# Nanobody variants against Drosophila IntS15

The target was Integrator complex subunit 15 (IntS15) from Drosophila melanogaster. Its site was a mostly helical surface, with a hydrophobic patch bordered by charged side chains and a loop. The binder was a 119-residue nanobody. All structures and binding outcomes described here were computed, not measured.

Target sequence: MSMSIDSNKLLLRKGDMKLDNYPTCAVEALTRLETLIASRNKQNMVMQIISEFIFLERTPKDGDVRKSQALPISQMNLFQEFQLIIALIEYFSRPGRDATRNAIFLSLFGSHLTPQRSKLLSRLISTAVSGSVAPLLSSAGTWMQQVGCKTPLSLEVAQNIVSDFISYSRKTPEQLKQLPMVGPHFAANFMVAVADLYLNEQRSPTLNPPPDALLDTITEWMMENPTLCQASQQPLVLPAGAIAMPFTTPLAGLLRWVVLAPLVSNRSAYSNLHLSLLRALQQLVSSGESTALPSQDLMQIVKSLQSYCARLAESKTDPQADAAYQKCMERFAQAVQIALSSNCITNQIQLLCLLESLPPHKLMKIVIEAHKK

Starting nanobody: EVQLVESGGGLVQAGGSLRLFCAASGFTFSSNAMAWLRQAPGKRREWVALISEGGHTYYAKSVKDRFTISRDNAKNTVSLQMNSLKPEDTAIYFCAKDYIDWFRFLDSWGQGTQVTVSS

Numbering runs sequentially along each chain, not by an antibody scheme. The target's patch comprised Leu78, Phe79, Phe82, Ile85 and Ile86, and the site continued past Arg123 to Asp164 and Tyr168. The nanobody's third binding loop, CDR3, made most of the contacts. Each variant was built on and compared with the template, the best design at that point.

## CDR3 at the target's Arg123 and Phe82

Asp98Lys reversed the charge of a binder residue that formed a salt bridge with the target's Arg123. The variant was logged as likely looser than the template. It yielded no reliable pose from which to read contacts. Replacing an attractive charge pair with two positive charges was the probable cause.

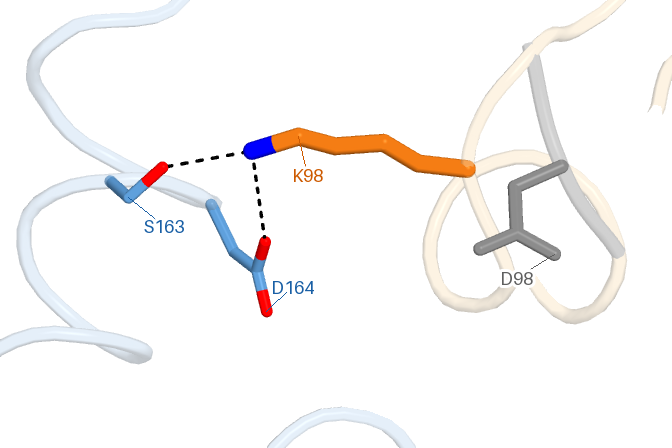
Asp98Lys, with the old binder laid onto the new pose, the old side chain in gray, the new one in orange, and target residues Ser163 and Asp164 in blue. Dashes in these pictures mark polar contacts in a single prediction; the text goes by what most predictions agree on, which may be fewer bonds.

Trp102His put a smaller, more polar ring where the binder's tryptophan lay against the target's Phe82. When it was introduced, predicted binding was about the same, and the template stayed. His102 still met Phe82. The binder's backbone gained hydrogen bonds to the target's Arg170, perhaps offsetting losses that included the hydrogen bond from binder Tyr99 to target Arg123.

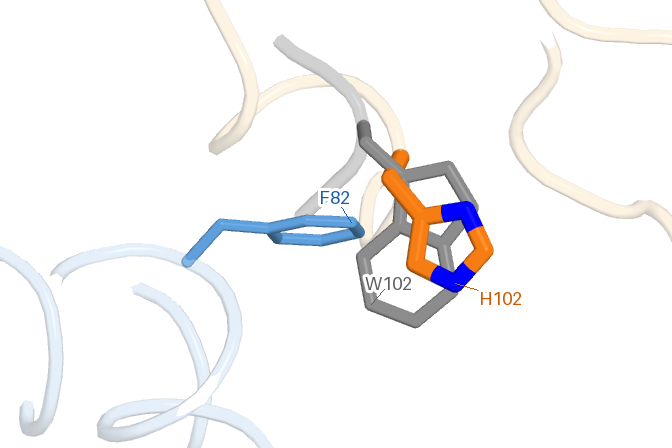
Trp102His beside the target's Phe82.

Trp102Tyr offered the same target residue, Phe82, a phenol ring in place of the indole. Predicted binding under this mutation was greatly improved, and the variant became the template. Tyr102 kept the Phe82 contact, while the binder's Leu50 and Asp107 lost theirs with the target's Phe82 and Lys171. Tyrosine may have fitted better than bulky tryptophan while offering more nonpolar surface than histidine, but the contacts did not explain so large a gain.

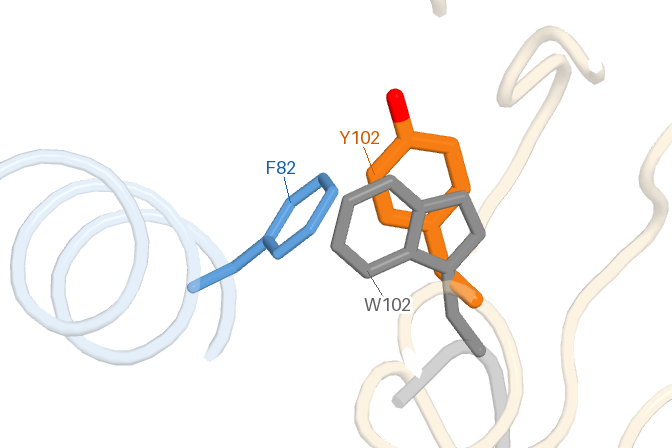
Trp102Tyr beside the target's Phe82.

## CDR2 at the edge of the patch

Tyr58Asp replaced a CDR2 ring that rested on the target's Asn77 and Phe79 with a short acid. The entry was a large predicted regression from the template. The binder could not be placed with confidence. Losing the ring and bringing a charge up to a hydrophobic surface probably both contributed.

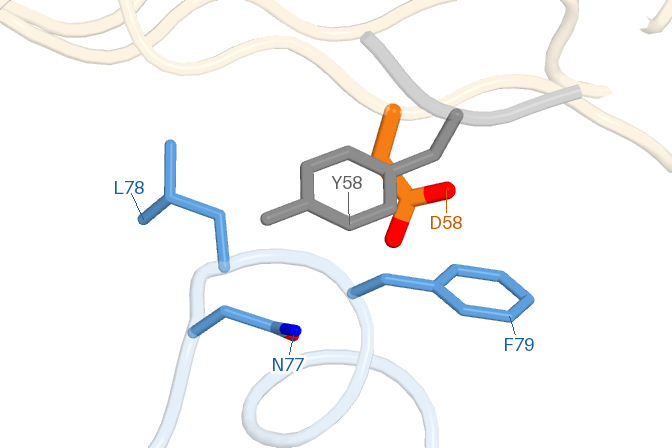
Tyr58Asp with the target's Asn77, Leu78 and Phe79.

## CDR3 between the target's helices

Ile100Leu moved the branch point of a binder side chain that leaned on the target's Arg123. The modeled complex suggested that this loosened binding relative to the template. Leu100 still reached Arg123, and contacts with the target's Leu78 and Tyr168 appeared elsewhere, but binder Tyr99 lost its hydrogen bond to Arg123. Leucine's shape may have disturbed that neighboring pair.

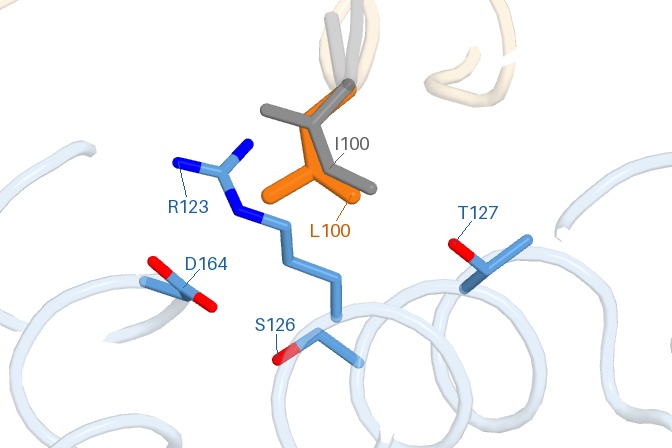
Ile100Leu with the target's Arg123, Ser126, Thr127 and Asp164.

Tyr99Ile removed a binder ring that touched the target's Leu78, Glu81, Phe82 and Arg123, at a residue hydrogen-bonded to Glu81 and Arg123. Predicted affinity was annotated as a decline from the template. The pose shifted, leaving Ile99 against the target's Phe82, Ile85 and Ile86 without either hydrogen bond. Hydrophobic contact apparently could not replace them, even with a new salt bridge from binder Arg44 to target Glu90.

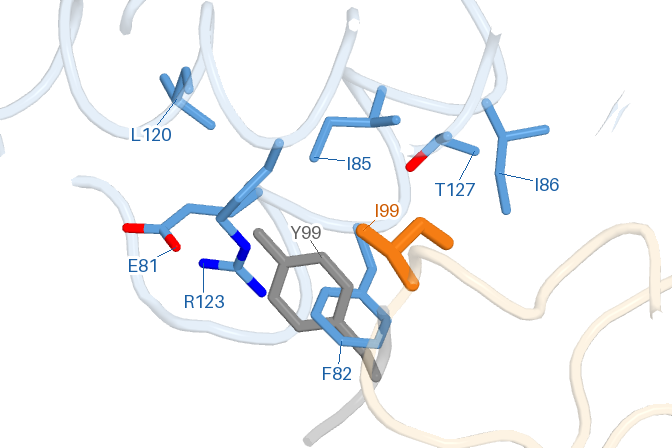
Tyr99Ile among the target's Glu81, Phe82, Ile85, Ile86, Leu120, Arg123 and Thr127.

Ile100Phe placed an aromatic ring where isoleucine met the target's Arg123. The variant was logged as likely on par with the template and was not carried forward. Phe100 touched both Arg123 and the target's Ser126, but the binder's Val2 and Tyr58 lost contact with the target's Tyr168 and Asn77, respectively. Gains and losses may have canceled.

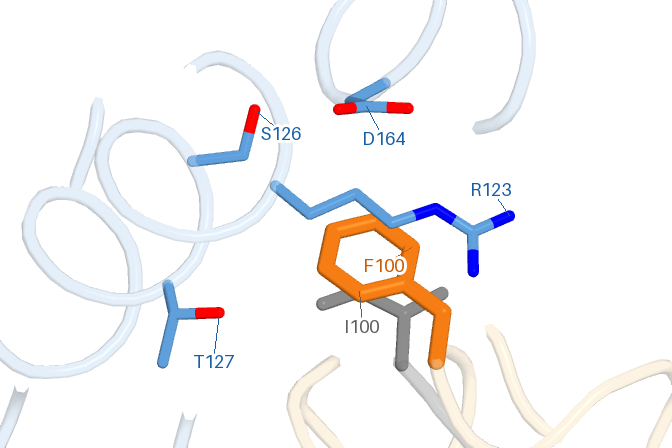
Ile100Phe with the target's Arg123, Ser126, Thr127 and Asp164.

Ile100Met exchanged that same isoleucine on the target's Arg123 for an unbranched, flexible chain. With it, the modeled complex was tighter, and this variant became the template. Met100 kept the Arg123 contact, and binder Tyr99 now also reached the target's Ile85 with its hydrogen bonds intact. Methionine plausibly conformed to the arginine more easily than branched or rigid side chains did.

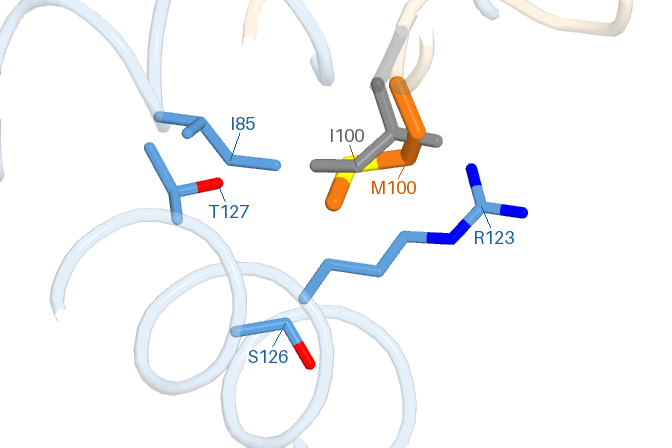
Ile100Met with the target's Ile85, Arg123, Ser126 and Thr127.

Tyr99Ser kept a hydroxyl but removed the ring, which by then touched the target's Leu78, Glu81, Phe82, Ile85 and Arg123. Predicted binding under this mutation was severely impaired. No dependable pose emerged. Serine was presumably too short to fill the space or reach tyrosine's hydrogen-bond partners.

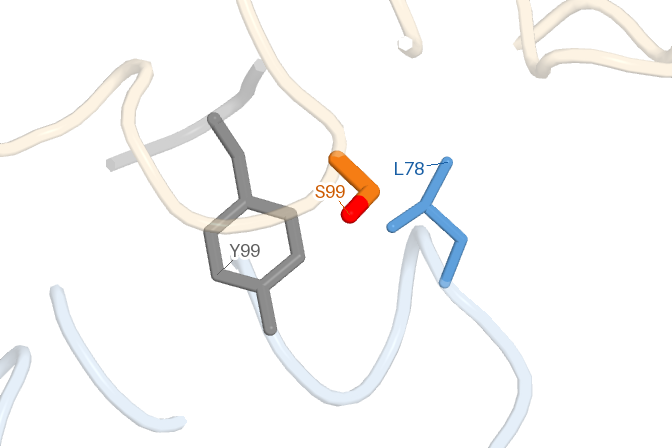
Tyr99Ser with the target's Leu78, the old binder laid onto the new pose.

## CDR3 near the target's Gln175

Phe105Met swapped a ring for a flexible hydrophobic chain at a binder position that, in the current template, contacted the target's Gln175. The entry showed no appreciable predicted change, so the template was retained. Met105 lay against the target's Pro173 instead, and the binder's N-terminal residues traded a contact with target Tyr168 for others with Ser169 and Arg170. The ring itself seemed dispensable.

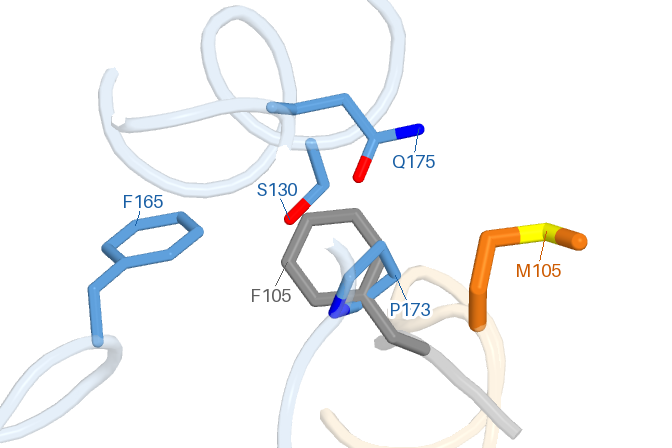
Phe105Met with the target's Ser130, Phe165, Pro173 and Gln175.

Phe105Ser replaced the same ring on the target's Gln175 with a small polar group. The modeled complex suggested that this tightened binding, and the variant became the template. Ser105 only grazed Gln175, and no new contacts accounted for the gain. Both phenylalanine and methionine may have been too bulky or too hydrophobic for this spot.

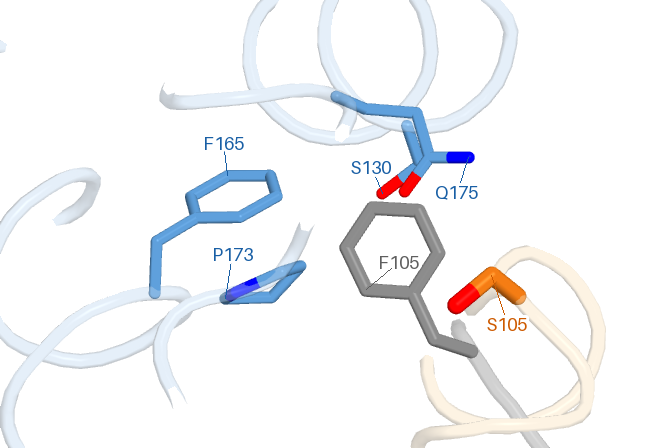
Phe105Ser with the target's Ser130, Phe165, Pro173 and Gln175.

## The binder's tyrosines over the patch

Tyr102Val substituted a short, branched side chain for the ring on the target's Phe82. The annotation for predicted affinity was a decline from the template. Val102 still touched Phe82, but salt bridges from binder Glu1 to target Arg170 and from binder Arg104 to target Asp164 disappeared, while one formed between binder Asp107 and target Lys171. Valine probably covered Phe82 less well and let the loop settle differently.

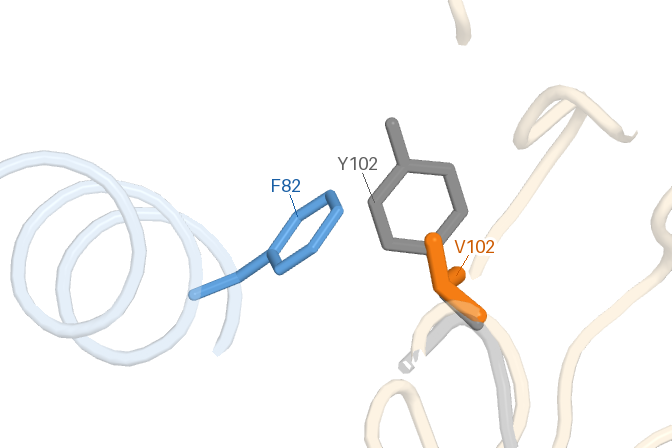
Tyr102Val beside the target's Phe82.

Tyr58Ser shortened the CDR2 residue that now spanned the target's Asn77, Leu78 and Phe79. The variant was logged as likely looser than the template. Ser58 scarcely reached Asn77 and Phe79, and the binder's Ala33 and Tyr99 both came away from Leu78. Together with the aspartate variant, this suggested that losing the ring was costly even without an added charge.

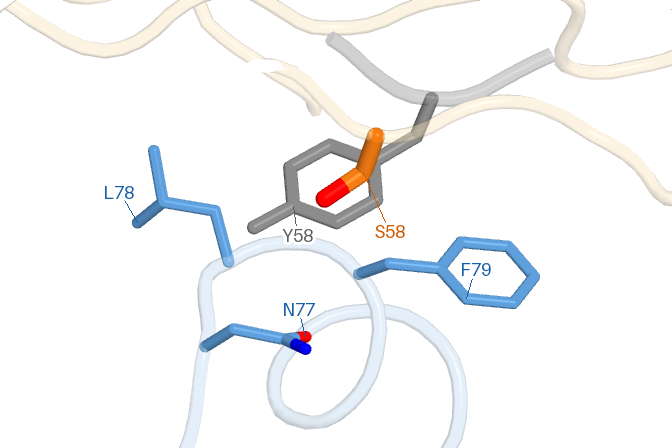
Tyr58Ser with the target's Asn77, Leu78 and Phe79.

Tyr99His installed a smaller polar ring where tyrosine lay across the target's patch and hydrogen-bonded to its Glu81 and Arg123. When it was introduced, the complex was predicted to be far weaker. The binder's placement was too uncertain to assign contacts. Histidine likely lacked both the reach and the hydrophobic surface of tyrosine.

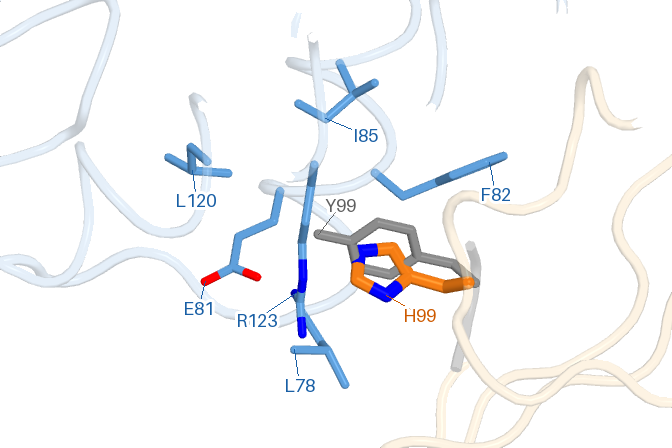
Tyr99His among the target's Leu78, Glu81, Phe82, Ile85, Leu120 and Arg123.

## The whole interface

The best design carried Ile100Met, Trp102Tyr and Phe105Ser. It was predicted to bind far better than the starting nanobody, and its interface was modeled with confidence.

Final nanobody: EVQLVESGGGLVQAGGSLRLFCAASGFTFSSNAMAWLRQAPGKRREWVALISEGGHTYYAKSVKDRFTISRDNAKNTVSLQMNSLKPEDTAIYFCAKDYMDYFRSLDSWGQGTQVTVSS

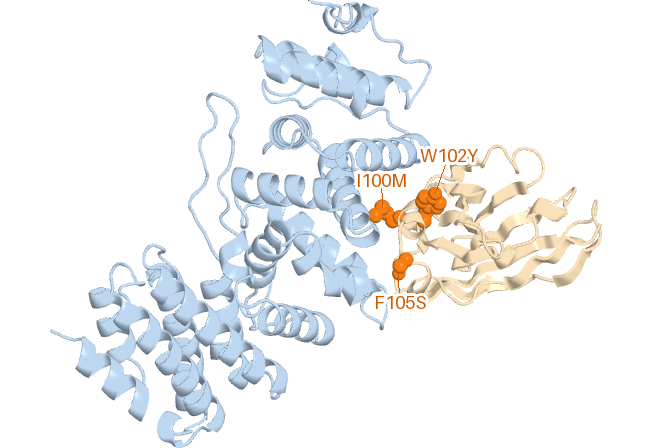
The whole final complex, with the target in pale blue, the binder in pale orange, and the side chains changed by Ile100Met, Trp102Tyr and Phe105Ser as orange spheres.

The predictions favored a binder that covered the target's hydrophobic patch with aromatic rings and paired with the charges beside it. Binder Tyr99 did both, joining the patch to the target's Glu81 and Arg123. Tyrosine was also preferred at binder position 58, over the target's Asn77 to Phe79, and at 102, against its Phe82. The target's Arg123 was best served by an acid at binder position 98 and a flexible methionine at 100, while position 105 did best with a small polar residue. The binder's Trp47 and Phe103 on the patch, Asp101 on target Tyr168 and Arg104 on target Asp164 also formed part of the interface, but were never varied.

In the binder, the predictions disfavored a positive charge at 98, short polar residues at 58, leucine at 100, and every replacement tried for Tyr99. Tryptophan, histidine and valine fell short of tyrosine at 102, as did large hydrophobic residues of serine at 105.